# Replacing residues in an antibody against an Oscillibacter HPr protein

The target is an HPr family phosphocarrier protein from Oscillibacter. The binder, an antibody Fv, sits against a largely helical surface, its adjoining loops and the N-terminal strand.

Target sequence: MNRTAVVQISEDQLDRVATGFIKAASGFSSQITITRDGHCINAKSLLGFLSLMRNHGEVELSAEGSDAGEALEALTALLENA

Starting Fv: VH: EVQLVQSGAEVKKPGSSVKVSCKASGGTFSRFIISWVRQAPGQGLEWMGGIIILVDFANYAQKFQGRVTITADESTSTAYMELSSLRSEDTAVYYCARNIMGDNTGPIWGQGTLVTVSS VL: NFMLTQPHSVSESPGKTVTISCTRSSGSFDSVDVYWYQQRPGSAPTTVIYRDDELASGVPDRFSGSIDSSSNSASLTISGLKTEDEADYYCQSFDLSKTARVFGGGTKLTVL

Modelled complex:
């Protein structure tokens, strides 16, 4: 299950949004990945999140597992309403 | 056994606000995602939004953005939905529903709260 | 965005089998994408099927769910119909393009 999200996180909010995102993502049982420009990271990794989310623009979230729908719904909302 | 008990029926005037509560008993409230769904008389179900309790993050359907606020109080295991600038077309039964993060066995539903908006 | 279309009503006799369809207007259903709810008159909805084909707790195994990718349609099938199955049935899926949940219009099942 995949979704494109547009990321617009200001520099001064990035650490707060990352902390909230990782906490939420870790609560879901699905495997969740974020892909941008051919780079793919584990959505449950703080370091990976920070490396990809510093720049604005499109990312692709992917989830595989029993709660994939709920995970993508929640995590996409967290990114787009940051 | 987890139960969701909602606040009682309300009669409101156009232009006012309503705040409906949804108290969860049982389970681990911080692990819940609480959704709000309404049903106008004789109509189908309509999703309004939800809250991820763990991170205190609410998300809203585009139709309700700007009029709805969803909150939660962990100390009372209670979620709230407040709808402002009420109109007659907001007359509906308002339901809360709960999913558990990481354990998707389908939602359980509250009993519903009738909100009537009339002049 | 998309719509979920259900027949307005279906009817069938006790002991028979009925199928209620839920057709997605655009895009494809993913796995674990579809939920089914039963709502008896005057009552709150209850979950009968989650993750396409899983039975909710306490739901008899004469209820089943499936997805047909070729018709882009989900189905709720009830075999051995009983009068207690008379209710409105709603399908639900995720509209990931709007970060929202989408319900079908509902189907009234009458058991004659």
């Amino acid at each position: 299950m995949n979704r494109t999200a547009v990321v617009q996180i200001s520099e001064d909010q990035l650490d707060r949004v990352a902390t909230g995102f990782i906490k939420a993502a870790s609560g879901f049982s699905s495997q969740i990945t974020i892909t941008r420009d051919g780079h793919c990271i584990n959505a449950k990794s703080l370091l990976g999140f920070l490396s990809l989310m510093r720049n604005h623009g499109e990312v692709e979230l992917s989830a595989e597992g029993s709660d994939a729908g709920e995970a993508l719904e929640a995590l996409t909302a967290l990114l787009e309403n940051a | 056994e987890v139960q969701l008990v909602q606040s009682g029926a309300e009669v409101k005037k156009p232009g006012s606000s309503v705040k409906v509560s949804c108290k969860a008993s049982g389970g681990t409230f911080s692990r819940f995602i609480i959704s709000w769904v309404r049903q106008a008389p004789g109509q189908g179900l309509e999703w309004m939004g939800g809250i991820i309790i763990l991170v205190d993050f609410a998300n809203y359907a585009q139709k309700f953005q700007g009029r709805v606020t969803i909150t939660a109080d962990e100390s009372t295991s209670t979620a709230y939905m407040e709808l402002s600038s009420l109109r007659s077309e907001d007359t509906a039964v308002y339901y809360c529903a709960r999913n558990i993060m990481g354990d998707n066995t389908g939602p359980i539903w509250g009993q519903g709260t009738l909100v009537t908006v009339s002049s | 965005n998309f719509m979920l279309t259900q027949p307005h009503s279906v009817s069938e006799s006790p002991g028979k089998t009925v199928t209620i369809s839920c057709t997605r207007s655009s895009g494809s259903f993913d796995s674990v994408d579809v939920y089914w709810y039963q709502q008896r008159p005057g009552s709150a909805p209850t979950t009968v099927i989650y993750r396409d084909d899983e039975l909710a707790s306490g739901v008899p195994d004469r209820f089943s769910g499936s997805i047909d990718s070729s018709s882009n349609s989900a189905s709720l099938t009830i075999s051995g119909l009983k009068t207690e199955d008379e209710a409105d049935y709603y399908c639900q899926s995720f509209d990931l393009s709007k970060t929202a949940r989408v319900f079908g219009g509902g189907t009234k099942l009458t058991v004659l």

All structures and binding outcomes here come from computation, and none is measured. H: and L: mark the antibody's heavy and light chains, and unprefixed residues belong to the target. Numbering is sequential along each chain. Each design is built from and compared with the parent sequence, the best one so far.

## L:lysine 98 to tyrosine

Replacing L:Lys98 with tyrosine is predicted to impair binding severely. The CDR-L3 lysine only grazes Arg3, and the variant cannot be placed reliably, so contacts leave the loss unexplained.

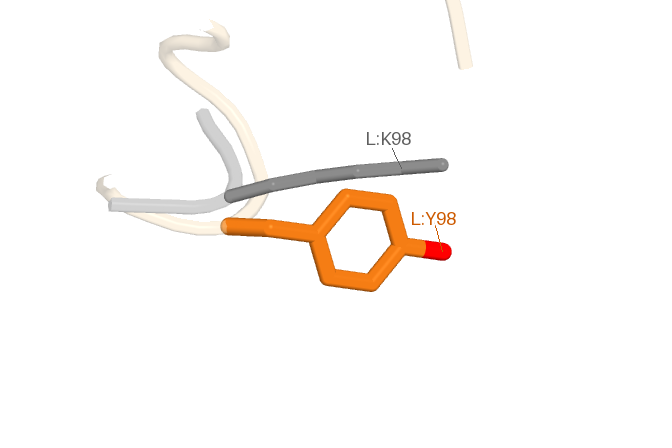
L:lysine 98 to tyrosine, with the old side chain gray and the new orange; target residues, blue in close-ups, are too distant to appear. Dashes in these pictures mark polar contacts in a single prediction; the text goes by what most predictions agree on, which may be fewer bonds.

## H:methionine 101 to proline

With proline at this CDR-H3 position, predicted binding is stronger. Methionine rests on Ala24, Gly27 and Phe28, and proline keeps the latter two. Elsewhere, L:Arg51 gains contacts with Asp67 and the Ser66 backbone, while H:Arg31 and H:Gly102 lose hydrogen bonds to Gly27. Proline restricts the backbone and may hold the loop in a favorable shape. This design becomes the parent sequence.

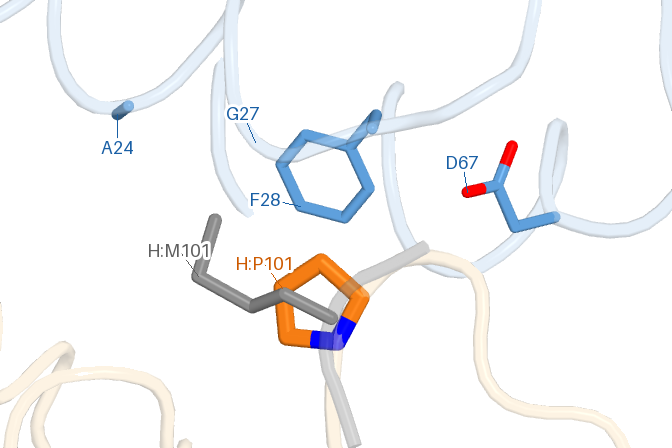
H:methionine 101 to proline, with Ala24, Gly27, Phe28 and Asp67.

## H:phenylalanine 57 to leucine

The leucine design is expected to be a much weaker binder. In CDR-H2, H:Phe57 lies against Ala77, Leu78 and Asn81, whereas leucine yields no dependable model of the complex. This helical patch probably needs the ring's broad surface.

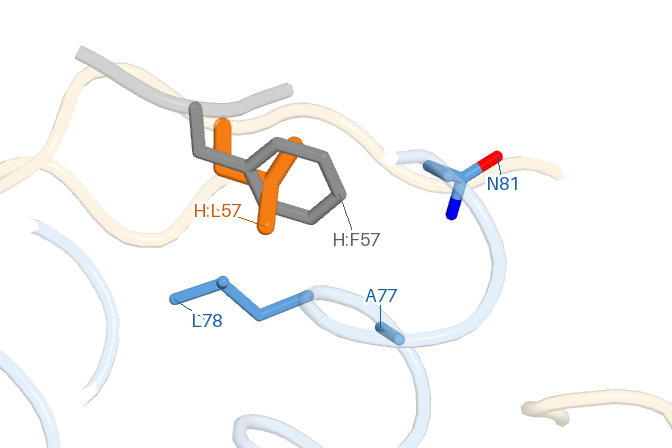
H:phenylalanine 57 to leucine, beside Ala77, Leu78 and Asn81.

## L:valine 32 to tyrosine

Predicted binding is far weaker with tyrosine here. The CDR-L1 valine nestles against Ser66 and Ala68. The variant's placement is uncertain, but a bulky ring may not fit in that space.

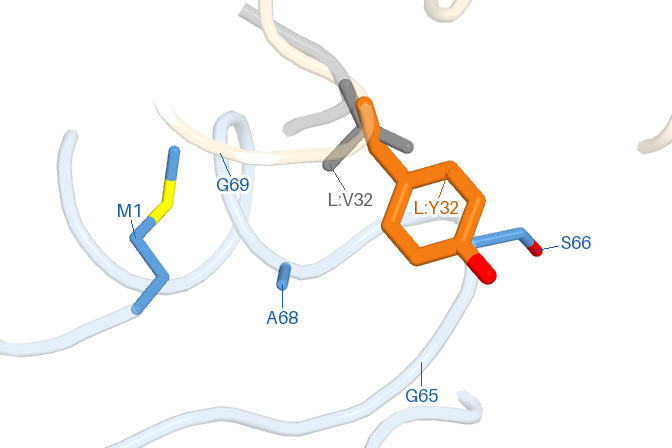
L:valine 32 to tyrosine, near Met1, Ser66 and Ala68.

## L:arginine 101 to lysine

Lysine in place of this CDR-L3 arginine is predicted to impair binding. Both touch Glu73, but only arginine forms a salt bridge. Charge alone seems insufficient without the reach and geometry of the guanidinium group.

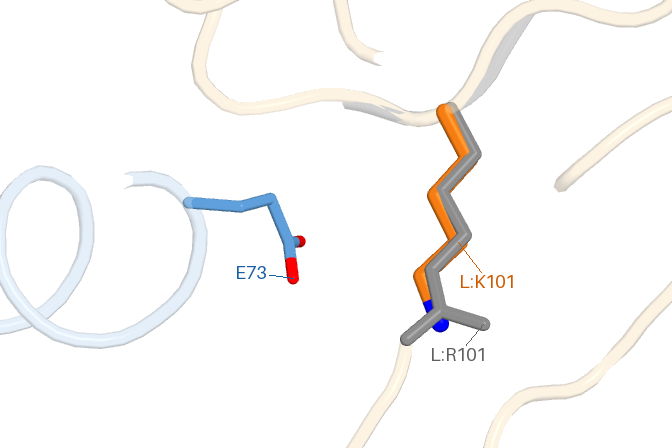
L:arginine 101 to lysine, with Glu73.

## L:serine 97 to lysine

This replacement leaves predicted binding about the same. The CDR-L3 serine has no lasting target contact. Lysine hydrogen-bonds to Arg3, but through its backbone, so the new side chain apparently adds little. The parent sequence keeps serine.

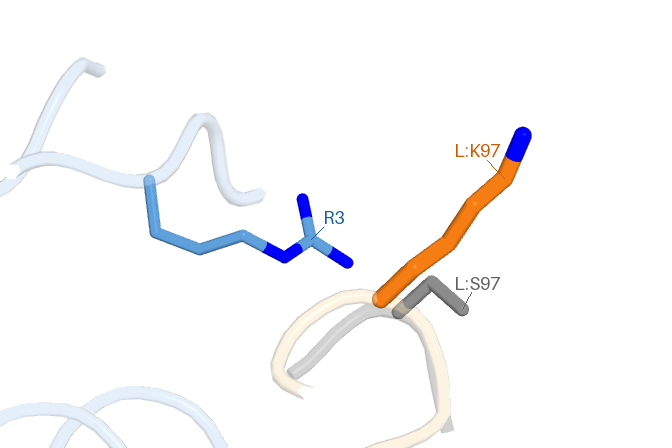
L:serine 97 to lysine, with Arg3.

## H:phenylalanine 57 to valine

Valine at this position is predicted to impair binding greatly. It retains phenylalanine's contact with Leu78 but misses Ala77 and Asn81. Together with the leucine result, this suggests that a smaller hydrophobic group cannot cover the patch.

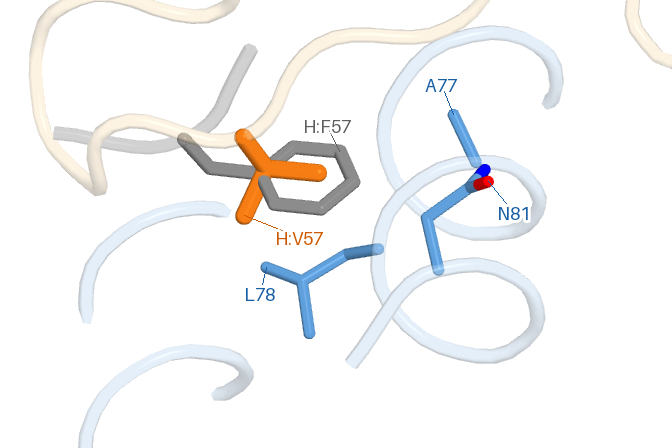
H:phenylalanine 57 to valine, beside Ala77, Leu78 and Asn81.

## L:threonine 99 to tyrosine

A weaker binder is expected when tyrosine replaces this CDR-L3 threonine. Tyrosine keeps the contacts with Thr76 and Ala77 and adds a hydrogen bond to Glu80. The contacts do not explain the decline, a reminder that extra interactions need not help.

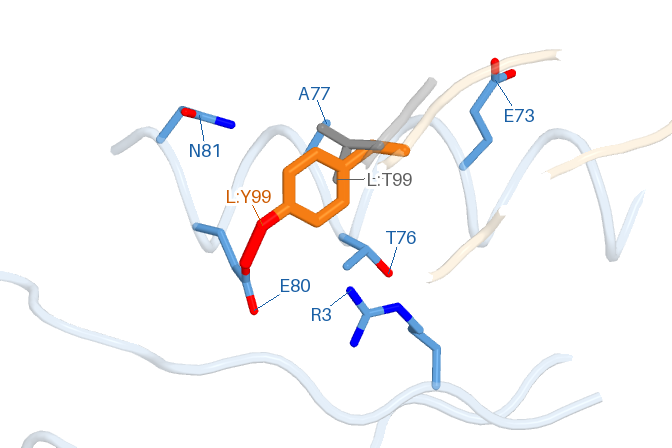
L:threonine 99 to tyrosine, with target residues including Thr76, Ala77 and Glu80.

## L:serine 31 to tyrosine

Predicted binding is essentially unchanged with tyrosine here. The CDR-L1 serine brushes Met1, while tyrosine hydrogen-bonds to Glu64 and the backbones of Ala63 and Gly65. These bonds may merely repay the cost of displacing water. The replacement is not carried forward.

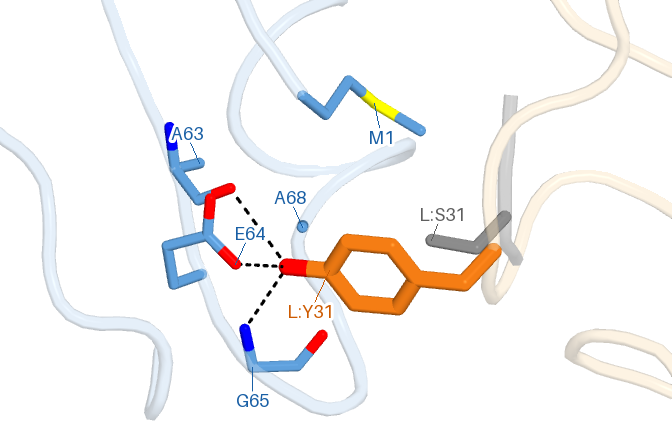
L:serine 31 to tyrosine, near Met1, Ala63, Glu64 and Gly65.

## L:tyrosine 35 to arginine

Arginine at this CDR-L1 position makes predicted binding much weaker. Tyrosine lies against Glu70 and hydrogen-bonds to it. Arginine forms a salt bridge instead, but L:Asp30 loses its contact with Met1, and L:Val32 and L:Arg51 lose contacts with Ser66. The new charge pair seems to come at its neighbors' expense.

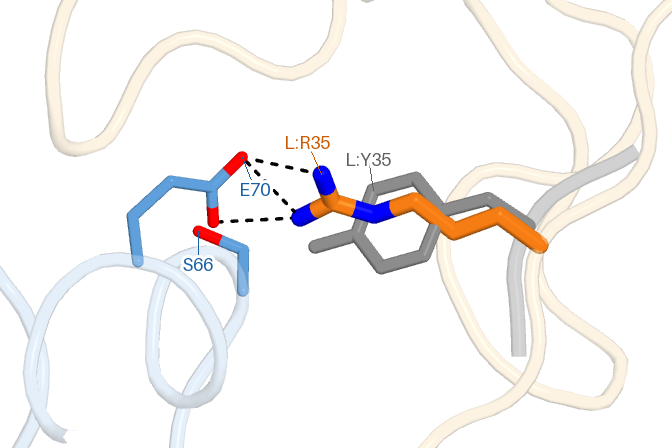
L:tyrosine 35 to arginine, with Ser66 and Glu70, the old binder overlaid on the new pose.

## L:leucine 96 to isoleucine

The isoleucine design is expected to be a weaker binder. Both side chains touch Arg3 and Leu72, but isoleucine trades Glu73 for Met1 and adds a backbone hydrogen bond to Arg3. Branching nearer the backbone may suit this part of CDR-L3 less well.

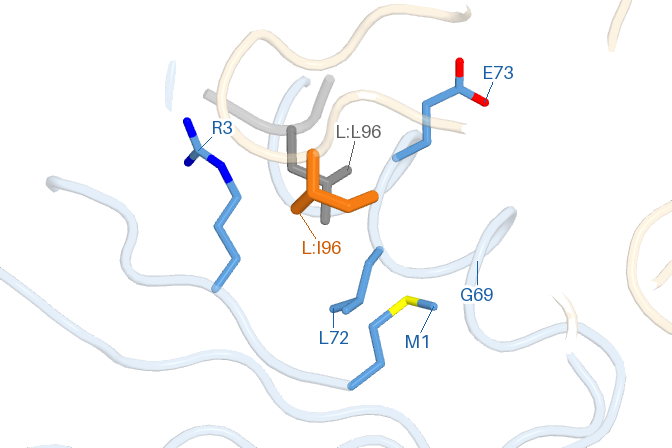
L:leucine 96 to isoleucine, among Met1, Arg3, Leu72 and Glu73.

## H:proline 101 to isoleucine

Exchanging this proline for isoleucine is predicted to impair binding sharply. Proline sits on Gly27 and Phe28, while the variant has no well-defined binding position. Since methionine also trails proline, loop shape probably matters more than hydrophobic bulk.

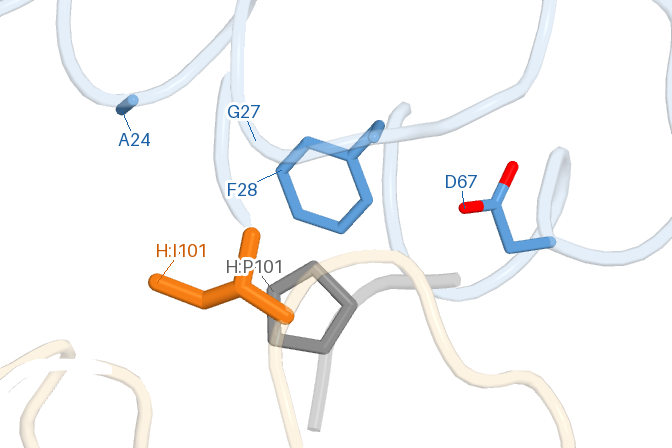
H:proline 101 to isoleucine, overlaid on the earlier design's pose, with Ala24, Gly27, Phe28 and Asp67.

## H:glycine 102 to histidine

With histidine here, predicted binding is far weaker. The glycine backbone hydrogen-bonds to Asp67, and the histidine complex is too uncertain to interpret. CDR-H3 may lack room for a side chain, or need backbone angles that favor glycine.

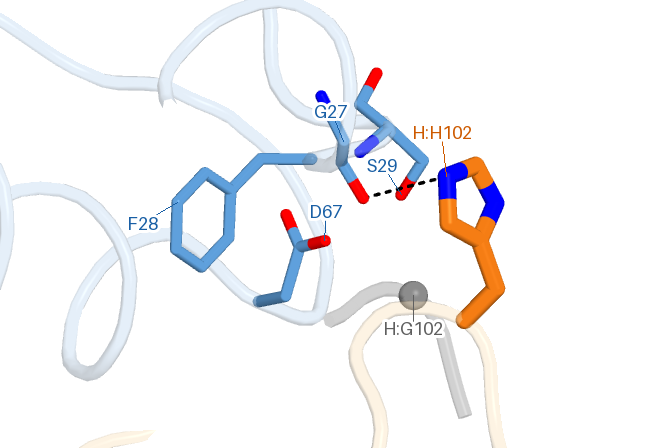
H:glycine 102 to histidine, near Gly27, Phe28, Ser29 and Asp67.

## H:isoleucine 52 to alanine

Trimming this CDR-H2 isoleucine to alanine is expected to give a much weaker binder. Isoleucine presses against Ala74 and Leu78. No trustworthy pose emerges for alanine, whose methyl group probably leaves that nonpolar surface uncovered.

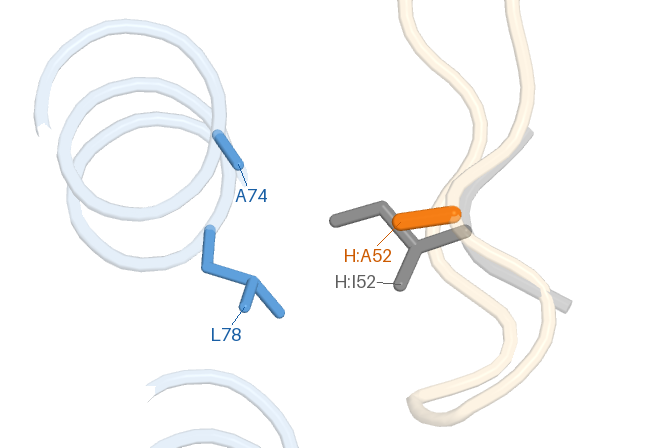
H:isoleucine 52 to alanine, overlaid on the earlier design's pose, with Ala74 and Leu78.

## H:asparagine 59 to methionine

Methionine at this CDR-H2 position is predicted to improve binding. Asparagine rests on Ala77, which methionine only skims, so local contacts do not explain the gain. Farther away, L:Asp30, L:Ser31 and L:Val32 gain backbone-mediated hydrogen bonds with Arg3 and Thr4, while some contacts with Met1, Gly27 and Ser66 disappear. The Fv may settle differently as a whole. This design becomes the parent sequence.

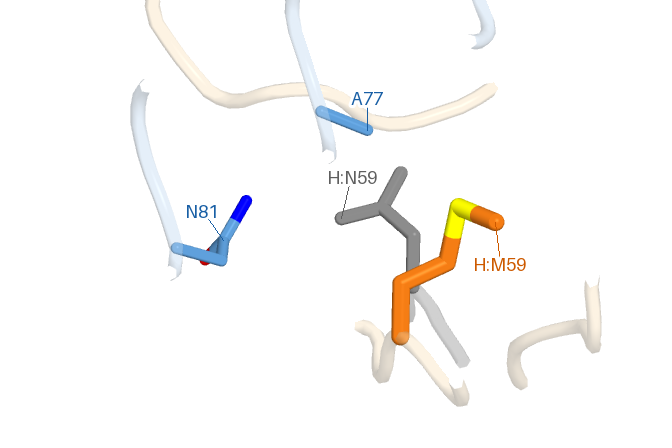
H:asparagine 59 to methionine, with Ala77 and Asn81.

## H:arginine 31 to leucine

Predicted binding is much weaker with leucine at this CDR-H1 position. Arginine scarcely reaches Gly27, leucine makes no consistent contact, and L:Thr99 loses touch with Glu80. These small changes do not account for so large a loss.

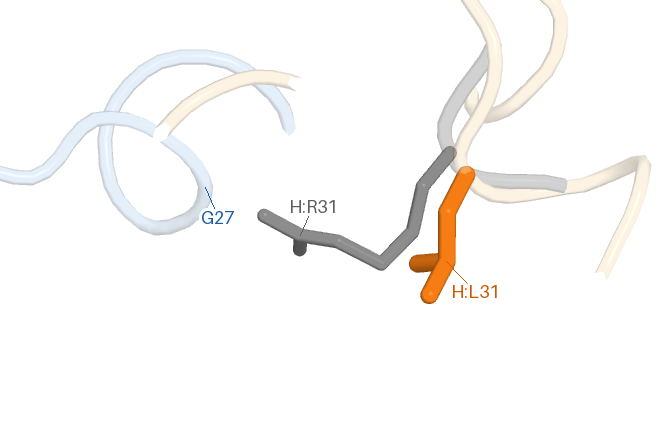
H:arginine 31 to leucine, with Gly27.

## L:serine 31 to asparagine

Asparagine here makes little difference to predicted binding. It keeps serine's hydrogen bond to the Thr4 backbone and leans on Arg3 and Thr4, but L:Val32 loses its bond to Arg3. The effects may cancel, and serine stays.

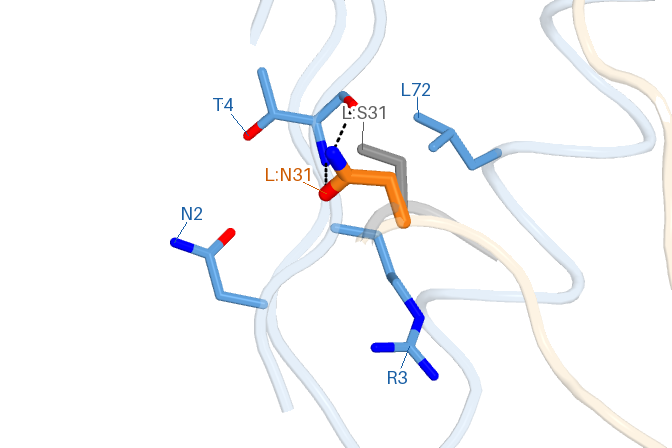
L:serine 31 to asparagine, near Asn2, Arg3, Thr4 and Leu72.

## The resulting Fv

The best design carries H:methionine 101 to proline and H:asparagine 59 to methionine. Its interface is modelled with confidence, and it is expected to be a much stronger binder than the starting Fv.

Final sequence: VH: EVQLVQSGAEVKKPGSSVKVSCKASGGTFSRFIISWVRQAPGQGLEWMGGIIILVDFAMYAQKFQGRVTITADESTSTAYMELSSLRSEDTAVYYCARNIPGDNTGPIWGQGTLVTVSS VL: NFMLTQPHSVSESPGKTVTISCTRSSGSFDSVDVYWYQQRPGSAPTTVIYRDDELASGVPDRFSGSIDSSSNSASLTISGLKTEDEADYYCQSFDLSKTARVFGGGTKLTVL

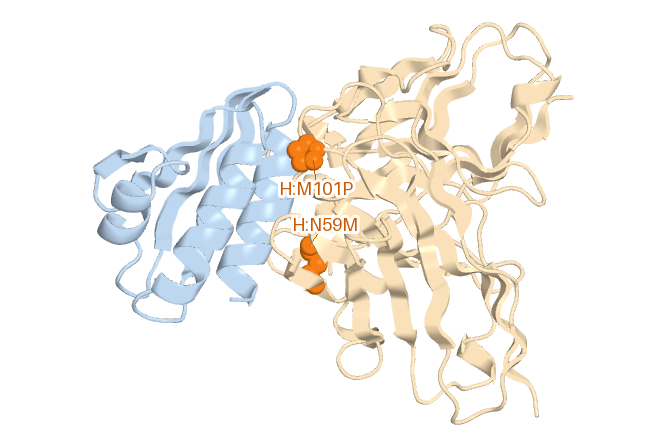
The final complex, with the target pale blue, the binder pale orange and the replaced side chains as orange spheres.

## What this target wants from a binder

The predictions favor substantial hydrophobic side chains against the helix bearing Ala74, Ala77 and Leu78, supplied by H:Ile52 and the aromatic H:Phe57. Beside them, H:Met59 is preferred to asparagine, perhaps indirectly. Near Phe28 and Asp67, they favor the compact pair H:Pro101 and H:Gly102.

On the light chain, they favor L:Arg101 for its salt bridge to Glu73, the modestly sized L:Val32 and L:Thr99, leucine over isoleucine at L:Leu96, and tyrosine over arginine at L:Tyr35. L:Ser31 and L:Ser97 tolerate the replacements tried, without clear benefit.

The predictions argue against shrinking the hydrophobic anchors, adding bulk to closely fitted loops, or accepting a replacement just because it adds a hydrogen bond or salt bridge. They also favor keeping H:Arg31 and L:Lys98, where sparse contact does not make a replacement safe.